Tuning a minibinder against a polymer-forming protein from Bacilli

The target was a polymer-forming protein from Bacilli, or possibly one domain of it.

Target sequence: MIKWNKLALITASMGLLAACGNGDSEEDTTEDTEQVAEESNEESDATTGATQSIIASADDLEKGMSSEGGWIVIFEGDVESDEELTLEGGVENNDGEIARKLALYTQDDDRNVTKRYTLTAPMLTVESENARIQNGTFKGDVHVNANNFQLPGGTIDGDLTFASEELQESAQLEEGEVTGEISVEE

The starting design was an 87-residue helical minibinder: QSSPFSLSSSQKEEADKLIDKYKEKLKANPGSKEIFSEGRKELLKLFRSFLEKDPENLHIRRVINVVKPHDPSEGAFQSIKDFAMQN

Structure prediction before any mutation:
């Protein structure tokens, strides 16, 4: 927490906005939201299925992995975060089942995996049923608090803990790898 | 400064027609991984052709990234459409 605040302070201390802002931007120009008029079509999404989250940098992680994000969390490359992460539940996949996929990879047109990515953070808490870490690496510790956690081609480079024996028994780890300890939290 | 670009109206119409074509094909043969794979390839080809004409359009690049990792399912084309049609 304090560490990322230092990063935010560094960004703010660039002073680019304040130092270069001659005069007050007093032009309370009306909300320049006219371009938003077409982007405010509200109900077309109300009838749709799951969406996708795009993760291009650490700044995308919190919203993209939240319950407001998509069931597929699509990484565009390696990402490092100093903050603990939560993969929230309550998000349905394209078949209407609660699920989340951390897609730590990309593919060619024939679905061959062509690159694998690493997400690094101190801790990932998994709160979605049917969550997958797929085809890439999470570097850090993982805490699982939901049923049917899966590692299809995925690697956890760290320790994996389950909130209960039942959750551990439901998990499907055989297609993946965990480099640290696997245990049940008391 | 290439975002937040969207598809043009003609591009949305082209994409919608192609998506609807493959949704109909899947409806006629539910669960076909072959039809899903064909639709996926055709969508990638279409969006890459859009990107060639507008290479700085971040939205089109991200649509391509969205198409790639979907599991075969009837809902995948609708999910891709919903993302692609955003402004």
């Amino acid at each position: 927490m304090i560490k990322w605040n230092k990063l935010a302070l560094i960004t703010a201390s660039m002073g680019l906005l304040a130092a270069c802002g001659n005069g007050d931007s007093e032009e309370d120009t009306t909300e320049d939201t006219e371009q938003v008029a077409e982007e405010s079509n509200e109900e077309s999404d109300a009838t749709t299925g799951a969406t996708q989250s795009i993760i291009a940098s650490a700044d995308d992680l919190e919203k993209g992995m939240s319950s407001e994000g998509g069931w597929i969390v699509i990484f565009e490359g390696d990402v490092e975060s100093d903050e603990e992460l939560t993969l929230e539940g309550g998000v349905e996949n394209n078949d209407g089942e609660i699920a989340r996929k951390l897609a730590l990879y990309t593919q060619d047109d024939d679905r061959n995996v062509t690159k694998r990515y690493t997400l690094t953070a101190p801790m990932l808490t998994v709160e979605s049923e049917n969550a997958r870490i797929q085809n890439g690496t999470f570097k850090g510790d993982v805490h699982v608090n939901a049923n049917n956690f899966q590692l299809p081609g995925g690697t956890i480079d760290g320790d994996l803990t389950f909130a209960s024996e039942e959750l551990q028994e439901s998990a499907q780890l055989e297609e993946g790898e965990v480099t640290g300890e696997i245990s049940v939290e008391e | 400064q290439s975002s937040p670009f969207s598809l043009s109206s003609s591009q949305k119409e082209e994409a919608d027609k192609l998506i609807d074509k493959y949704k109909e094909k899947l409806k006629a043969n539910p669960g076909s991984k072959e039809i899903f794979s064909e639709g996926r390839k055709e969508l990638l080809k279409l969006f890459r052709s859009f990107l060639e004409k507008d290479p700085e359009n971040l939205h089109i690049r991200r649509v391509i990234n969205v198409v790639k990792p979907h599991d075969p399912s009837e809902g995948a084309f609708q999910s891709i459409k919903d993302f692609a049609m955003q402004n």

The site on the target combined strand residues, including Gln52, Ile54, Ile74, Glu76's neighbourhood and Lys101, with a loop running from Asp108 to Arg111. All structures and binding outcomes described here were predicted by computer, and none was measured. Each mutant carried one substitution and was compared with the incumbent, the best design up to that point.

The first mutant, R48Q, changed an arginine in the binder's second helix that formed a salt bridge with target Asp109. Computed binding went down sharply. Gln48 still hydrogen-bonded to Asp109, but a neutral amide was probably a poor substitute for a positive charge.

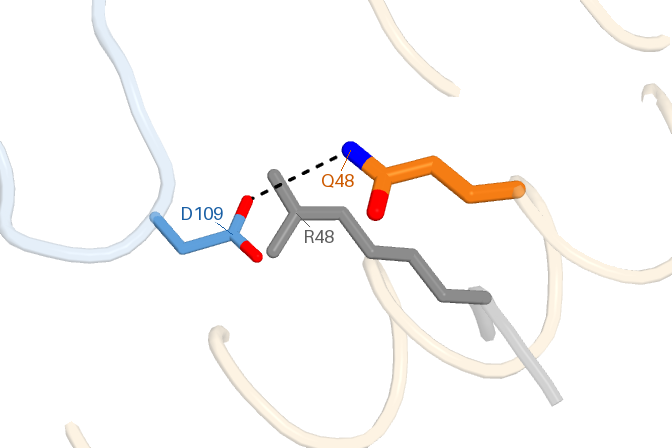
R48Q beside target Asp109, with the old side chain gray, the new one orange and target residues blue. In every panel, a dashed line is a polar contact in that particular model; the text counts only contacts that most of the models share.

R48H put histidine in place of the same salt-bridging arginine. This was predicted to diminish binding. The mostly uncharged histidine hydrogen-bonded to Asp109, again suggesting that charge mattered. Binder Lys68 gained contact with target Gln107, but binder Arg40 and Lys41 lost bonds to target Asp108 and Asp110, respectively.

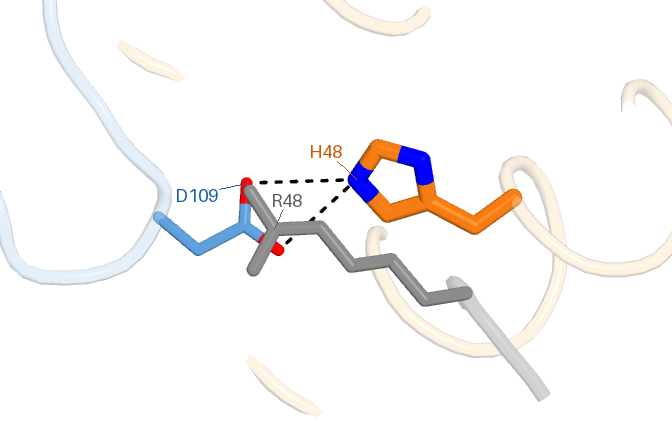
R48H with target Asp109.

L44D replaced a leucine on that helix that rested against target Asp109. Computed binding fell steeply, and the mutant could not be placed reliably on the target. The new carboxylate may have been repelled by the acidic loop, besides giving up the leucine's packing.

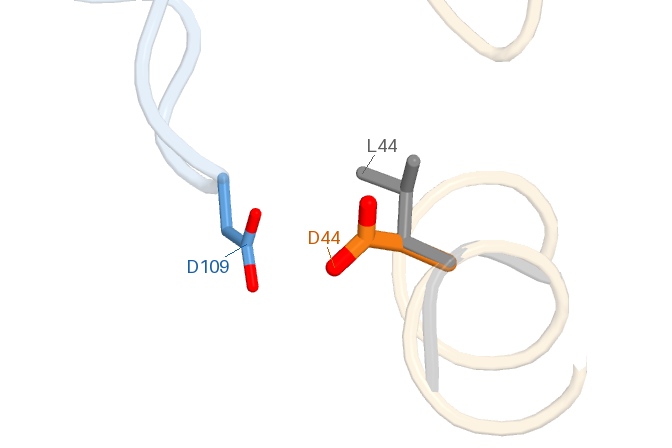
L44D near target Asp109, overlaid on the incumbent's pose.

In the binder's third helix, K68Q altered a lysine that only grazed target Thr106, Gln107 and Arg111. Computed binding went up, and this mutant became the incumbent. Gln68 packed against Thr106 and hydrogen-bonded to the backbone of Gln107, a job that suits an amide. Binder Pro69 gained a backbone hydrogen bond to target Tyr105 and took over from binder His70 in touching target Ile72.

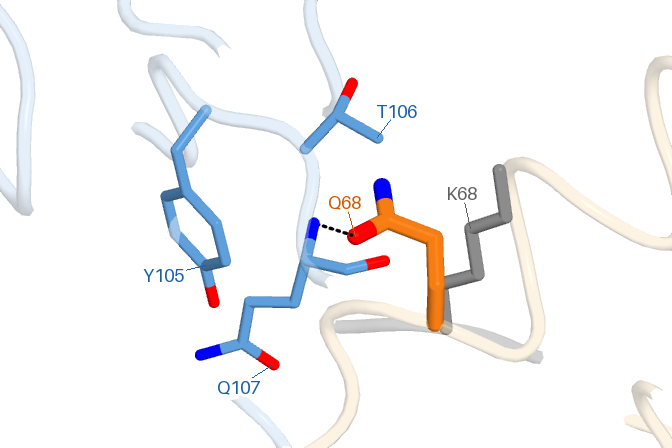
K68Q with target Tyr105, Thr106 and Gln107.

G75A added a methyl group in the fourth helix, where glycine lay just within reach of target Asn94. The substitution was predicted to diminish binding. Ala75 touched Asn94, but the binder shifted and its Pro69 lost the bond to target Tyr105. Even a methyl seemed to crowd this spot.

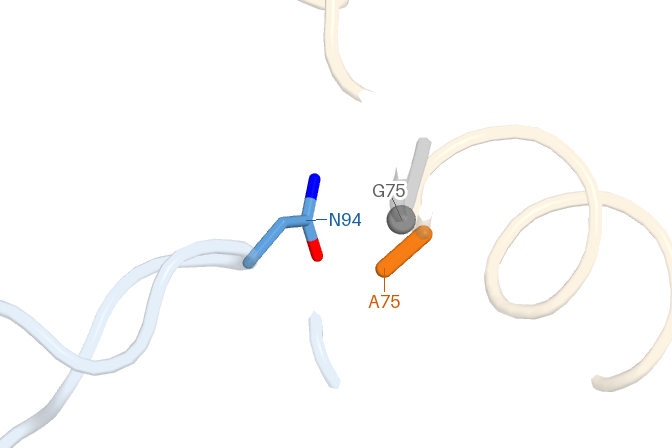
G75A with target Asn94.

V66M lengthened a third-helix valine that packed against target Gln52. Computed binding dropped a long way, leaving no trustworthy model of the complex. The space may have suited a compact, branched side chain better than a long one.

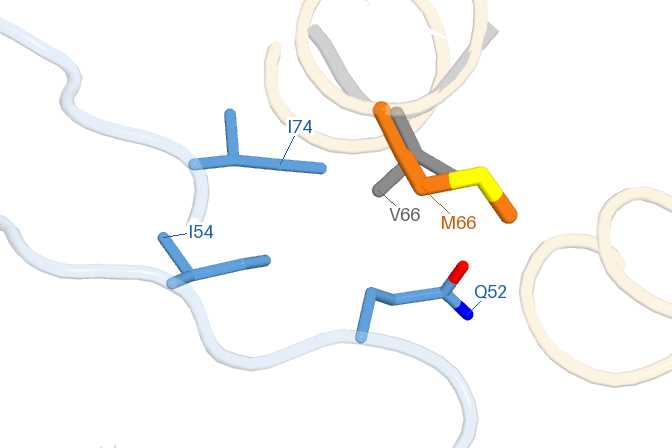
V66M among target Gln52, Ile54 and Ile74, overlaid on the incumbent's pose.

G75L placed leucine at the glycine that skimmed target Asn94. A large fall in computed binding followed. The backbone of Leu75 hydrogen-bonded to Asn94, but the binder moved, and its Pro69 and His70 lost backbone bonds to target Tyr105 and Arg111. The added bulk probably displaced that binder loop.

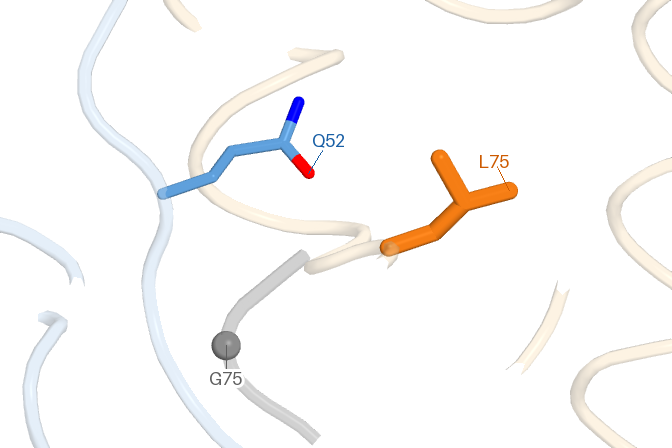
G75L near target Gln52, with the incumbent overlaid on the mutant's pose.

G75Y brought an aromatic ring to the same glycine beside Asn94. It was predicted to diminish binding greatly. Tyr75 lay against Asn94, and the binder shifted once more. Every side chain tried here moved the pose, and the larger ones cost more, suggesting a lack of room.

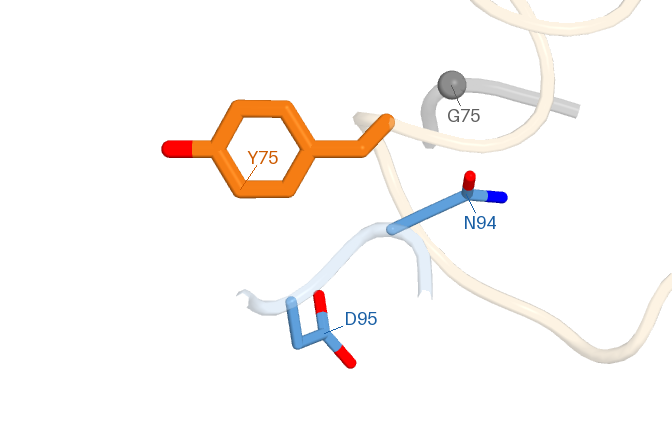
G75Y with target Asn94 and Asp95.

R40Q changed a second-helix arginine that hydrogen-bonded to the backbone of target Asp108 and Asp109 and lay against Arg111, despite their like charges. Computed binding went down. Gln40 hydrogen-bonded to Arg111 instead, the pose shifted, and binder His70 and Ser79 lost bonds to target Gln52 and Thr51. Holding the loop's backbone apparently outweighed any repulsion.

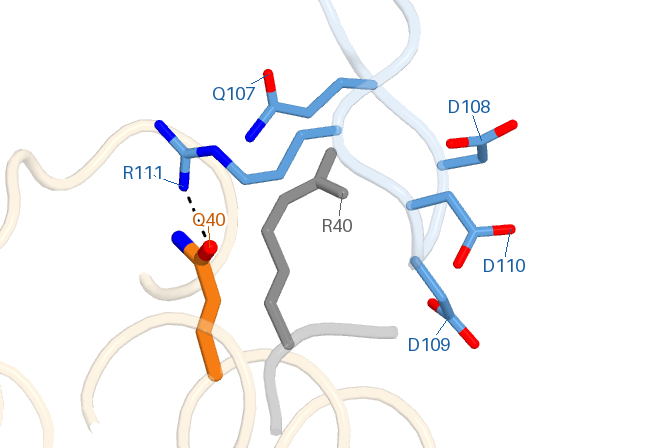
R40Q with the target stretch from Gln107 to Arg111.

R48M exchanged the arginine paired with target Asp109 for methionine. Computed binding went down heavily, and no dependable pose emerged. Methionine offered length without charge, so all the substitutions here pointed to a need for the salt bridge.

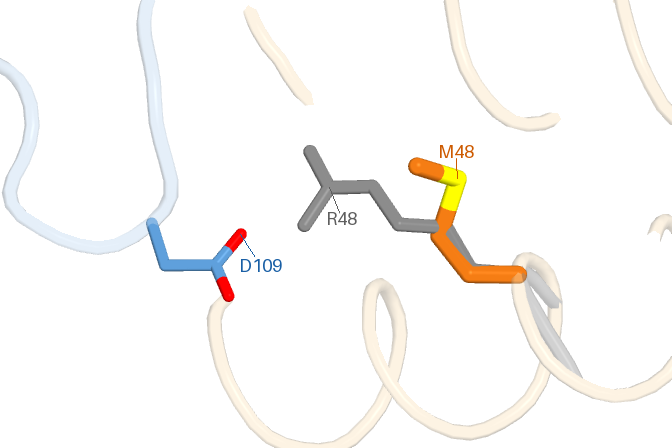
R48M near target Asp109, overlaid on the incumbent's pose.

S79Q enlarged a fourth-helix serine that touched target Thr51 and hydrogen-bonded to it and to Asn94. The mutant was predicted to bind far more weakly. Gln79 packed against both and kept the bond to Asn94, but not that to Thr51. A short hydroxyl side chain probably fitted between them better.

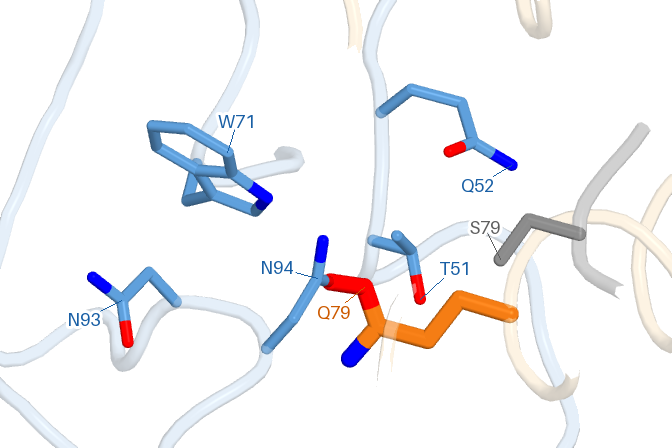
S79Q with target Thr51, Gln52 and Asn94.

S79L swapped that serine, with its bonds to Thr51 and Asn94, for leucine. Computed binding declined. Leu79 only packed against Thr51, and binder Gln68 lost touch with target Thr106. Losing the hydroxyl again seemed costly, though the contacts did not explain why leucine fared better than glutamine.

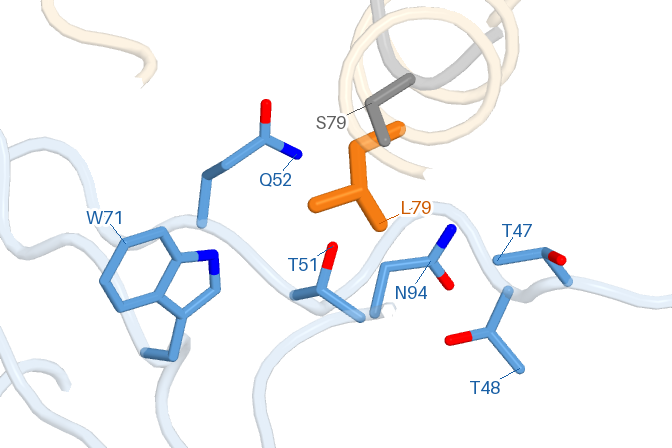
S79L with target Thr51, Trp71 and Asn94.

L44V shortened the leucine lying against target Asp109. This was predicted to diminish binding severely, and the binder's placement became uncertain. Since valine is also nonpolar, leucine's reach and stronger preference for helices may explain its edge over both valine and aspartate.

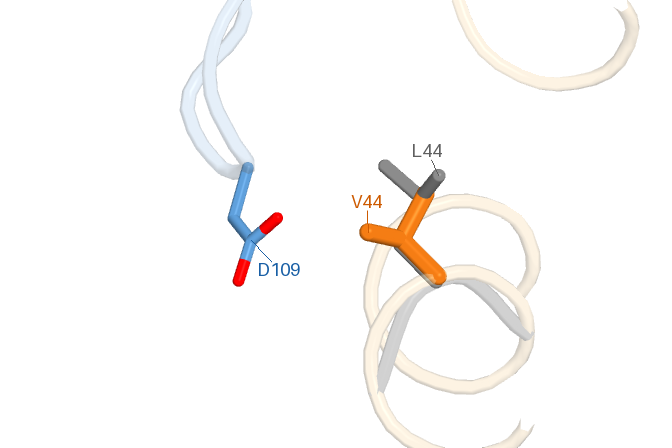
L44V near target Asp109, overlaid on the incumbent's pose.

S73F replaced a binder loop serine that made only glancing contact with target Asn94 and Asp95. Computed binding plunged, with no credible pose to inspect. A large nonpolar ring may have fitted poorly against this polar patch.

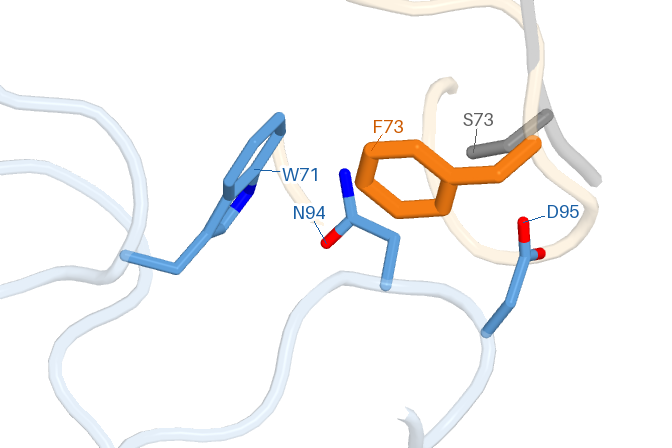
S73F near target Trp71, Asn94 and Asp95, overlaid on the incumbent's pose.

R40Y put tyrosine in place of the arginine that held the backbone of target Asp108 and Asp109. Computed binding went far down. Tyr40 found no lasting partner, the binder shifted, and its Gln68 and Pro69 lost contacts with target Thr106 and Tyr105. Like glutamine, tyrosine seemed unable to reproduce arginine's hold.

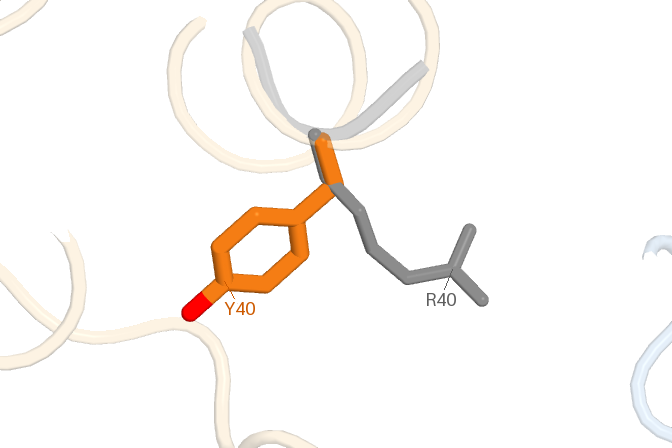
R40Y, with the incumbent overlaid on the mutant's pose and no target residue close enough to draw.

H70Q changed a binder loop histidine that hydrogen-bonded to target Gln52 and Asn94 and, through its backbone, to Arg111. It was predicted to boost binding, and the mutant became the incumbent, carrying K68Q forward too. Gln70 kept only the backbone bond, and binder Pro69 lost contact with target Ile72, so the contacts did not explain the gain.

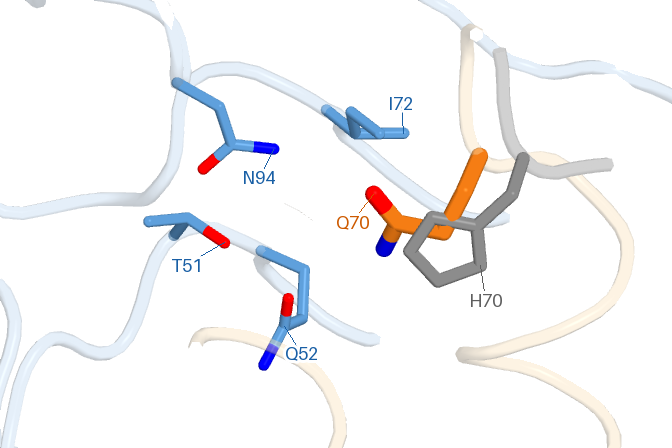
H70Q with target Thr51, Gln52, Ile72 and Asn94.

D71E lengthened the next binder residue, an aspartate that packed against target Trp71 and formed salt bridges with Lys101 and Arg132. Computed binding was essentially unchanged, so the incumbent stayed. Glu71 kept all these contacts, and binder Pro69 regained target Ile72. This basic patch appeared to accept either acid.

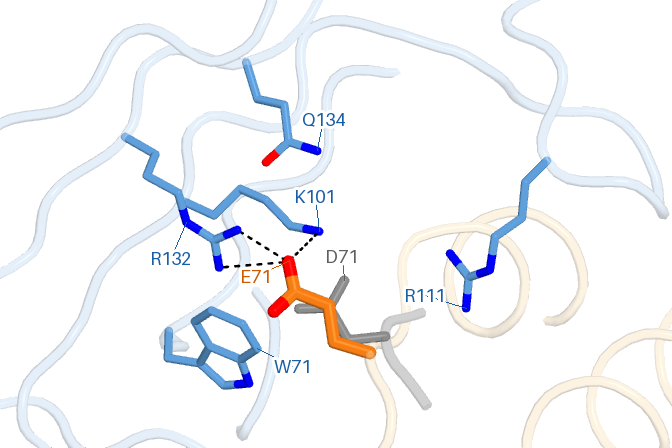
D71E with target Trp71, Lys101 and Arg132.

The best design overall combined K68Q and H70Q. It was predicted to bind far better than the starting design, with a confidently modelled interface.

Final sequence: QSSPFSLSSSQKEEADKLIDKYKEKLKANPGSKEIFSEGRKELLKLFRSFLEKDPENLHIRRVINVVQPQDPSEGAFQSIKDFAMQN

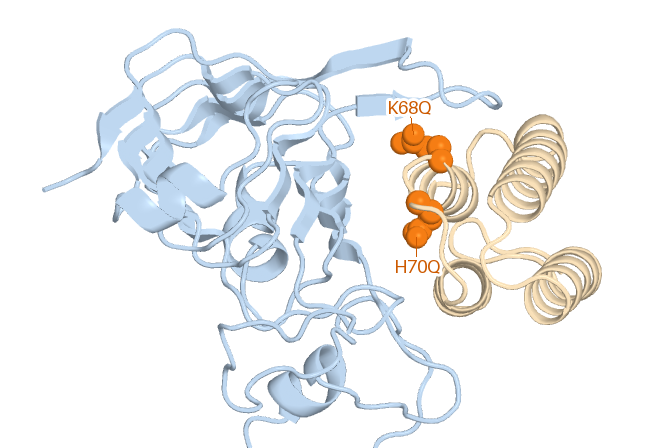
The final complex, with the target pale blue, the binder pale orange and the side chains that differ from the start as orange spheres.

Against the target's acidic loop, the predictions favored a binder with Arg40 holding the backbone, Leu44 packing on Asp109 and Arg48 pairing with its charge. They favored glutamine at binder position 68, which in the final model bonded to the backbone of target Tyr105 and Gln107, and at position 70, for unclear reasons. Either acid served at binder position 71, facing target Lys101 and Arg132.

Binder Lys41, Arg62, Asn65, Pro69 and Phe83 also contributed contacts but were never varied. Elsewhere the predictions favored small residues on the binder: Val66 against target Gln52, Ser73 and Gly75 near Asn94, and Ser79 bonding to Thr51 and Asn94. They argued against adding bulk at those positions, replacing Leu44 with a shorter or acidic residue, or giving up the arginines that faced the acidic loop.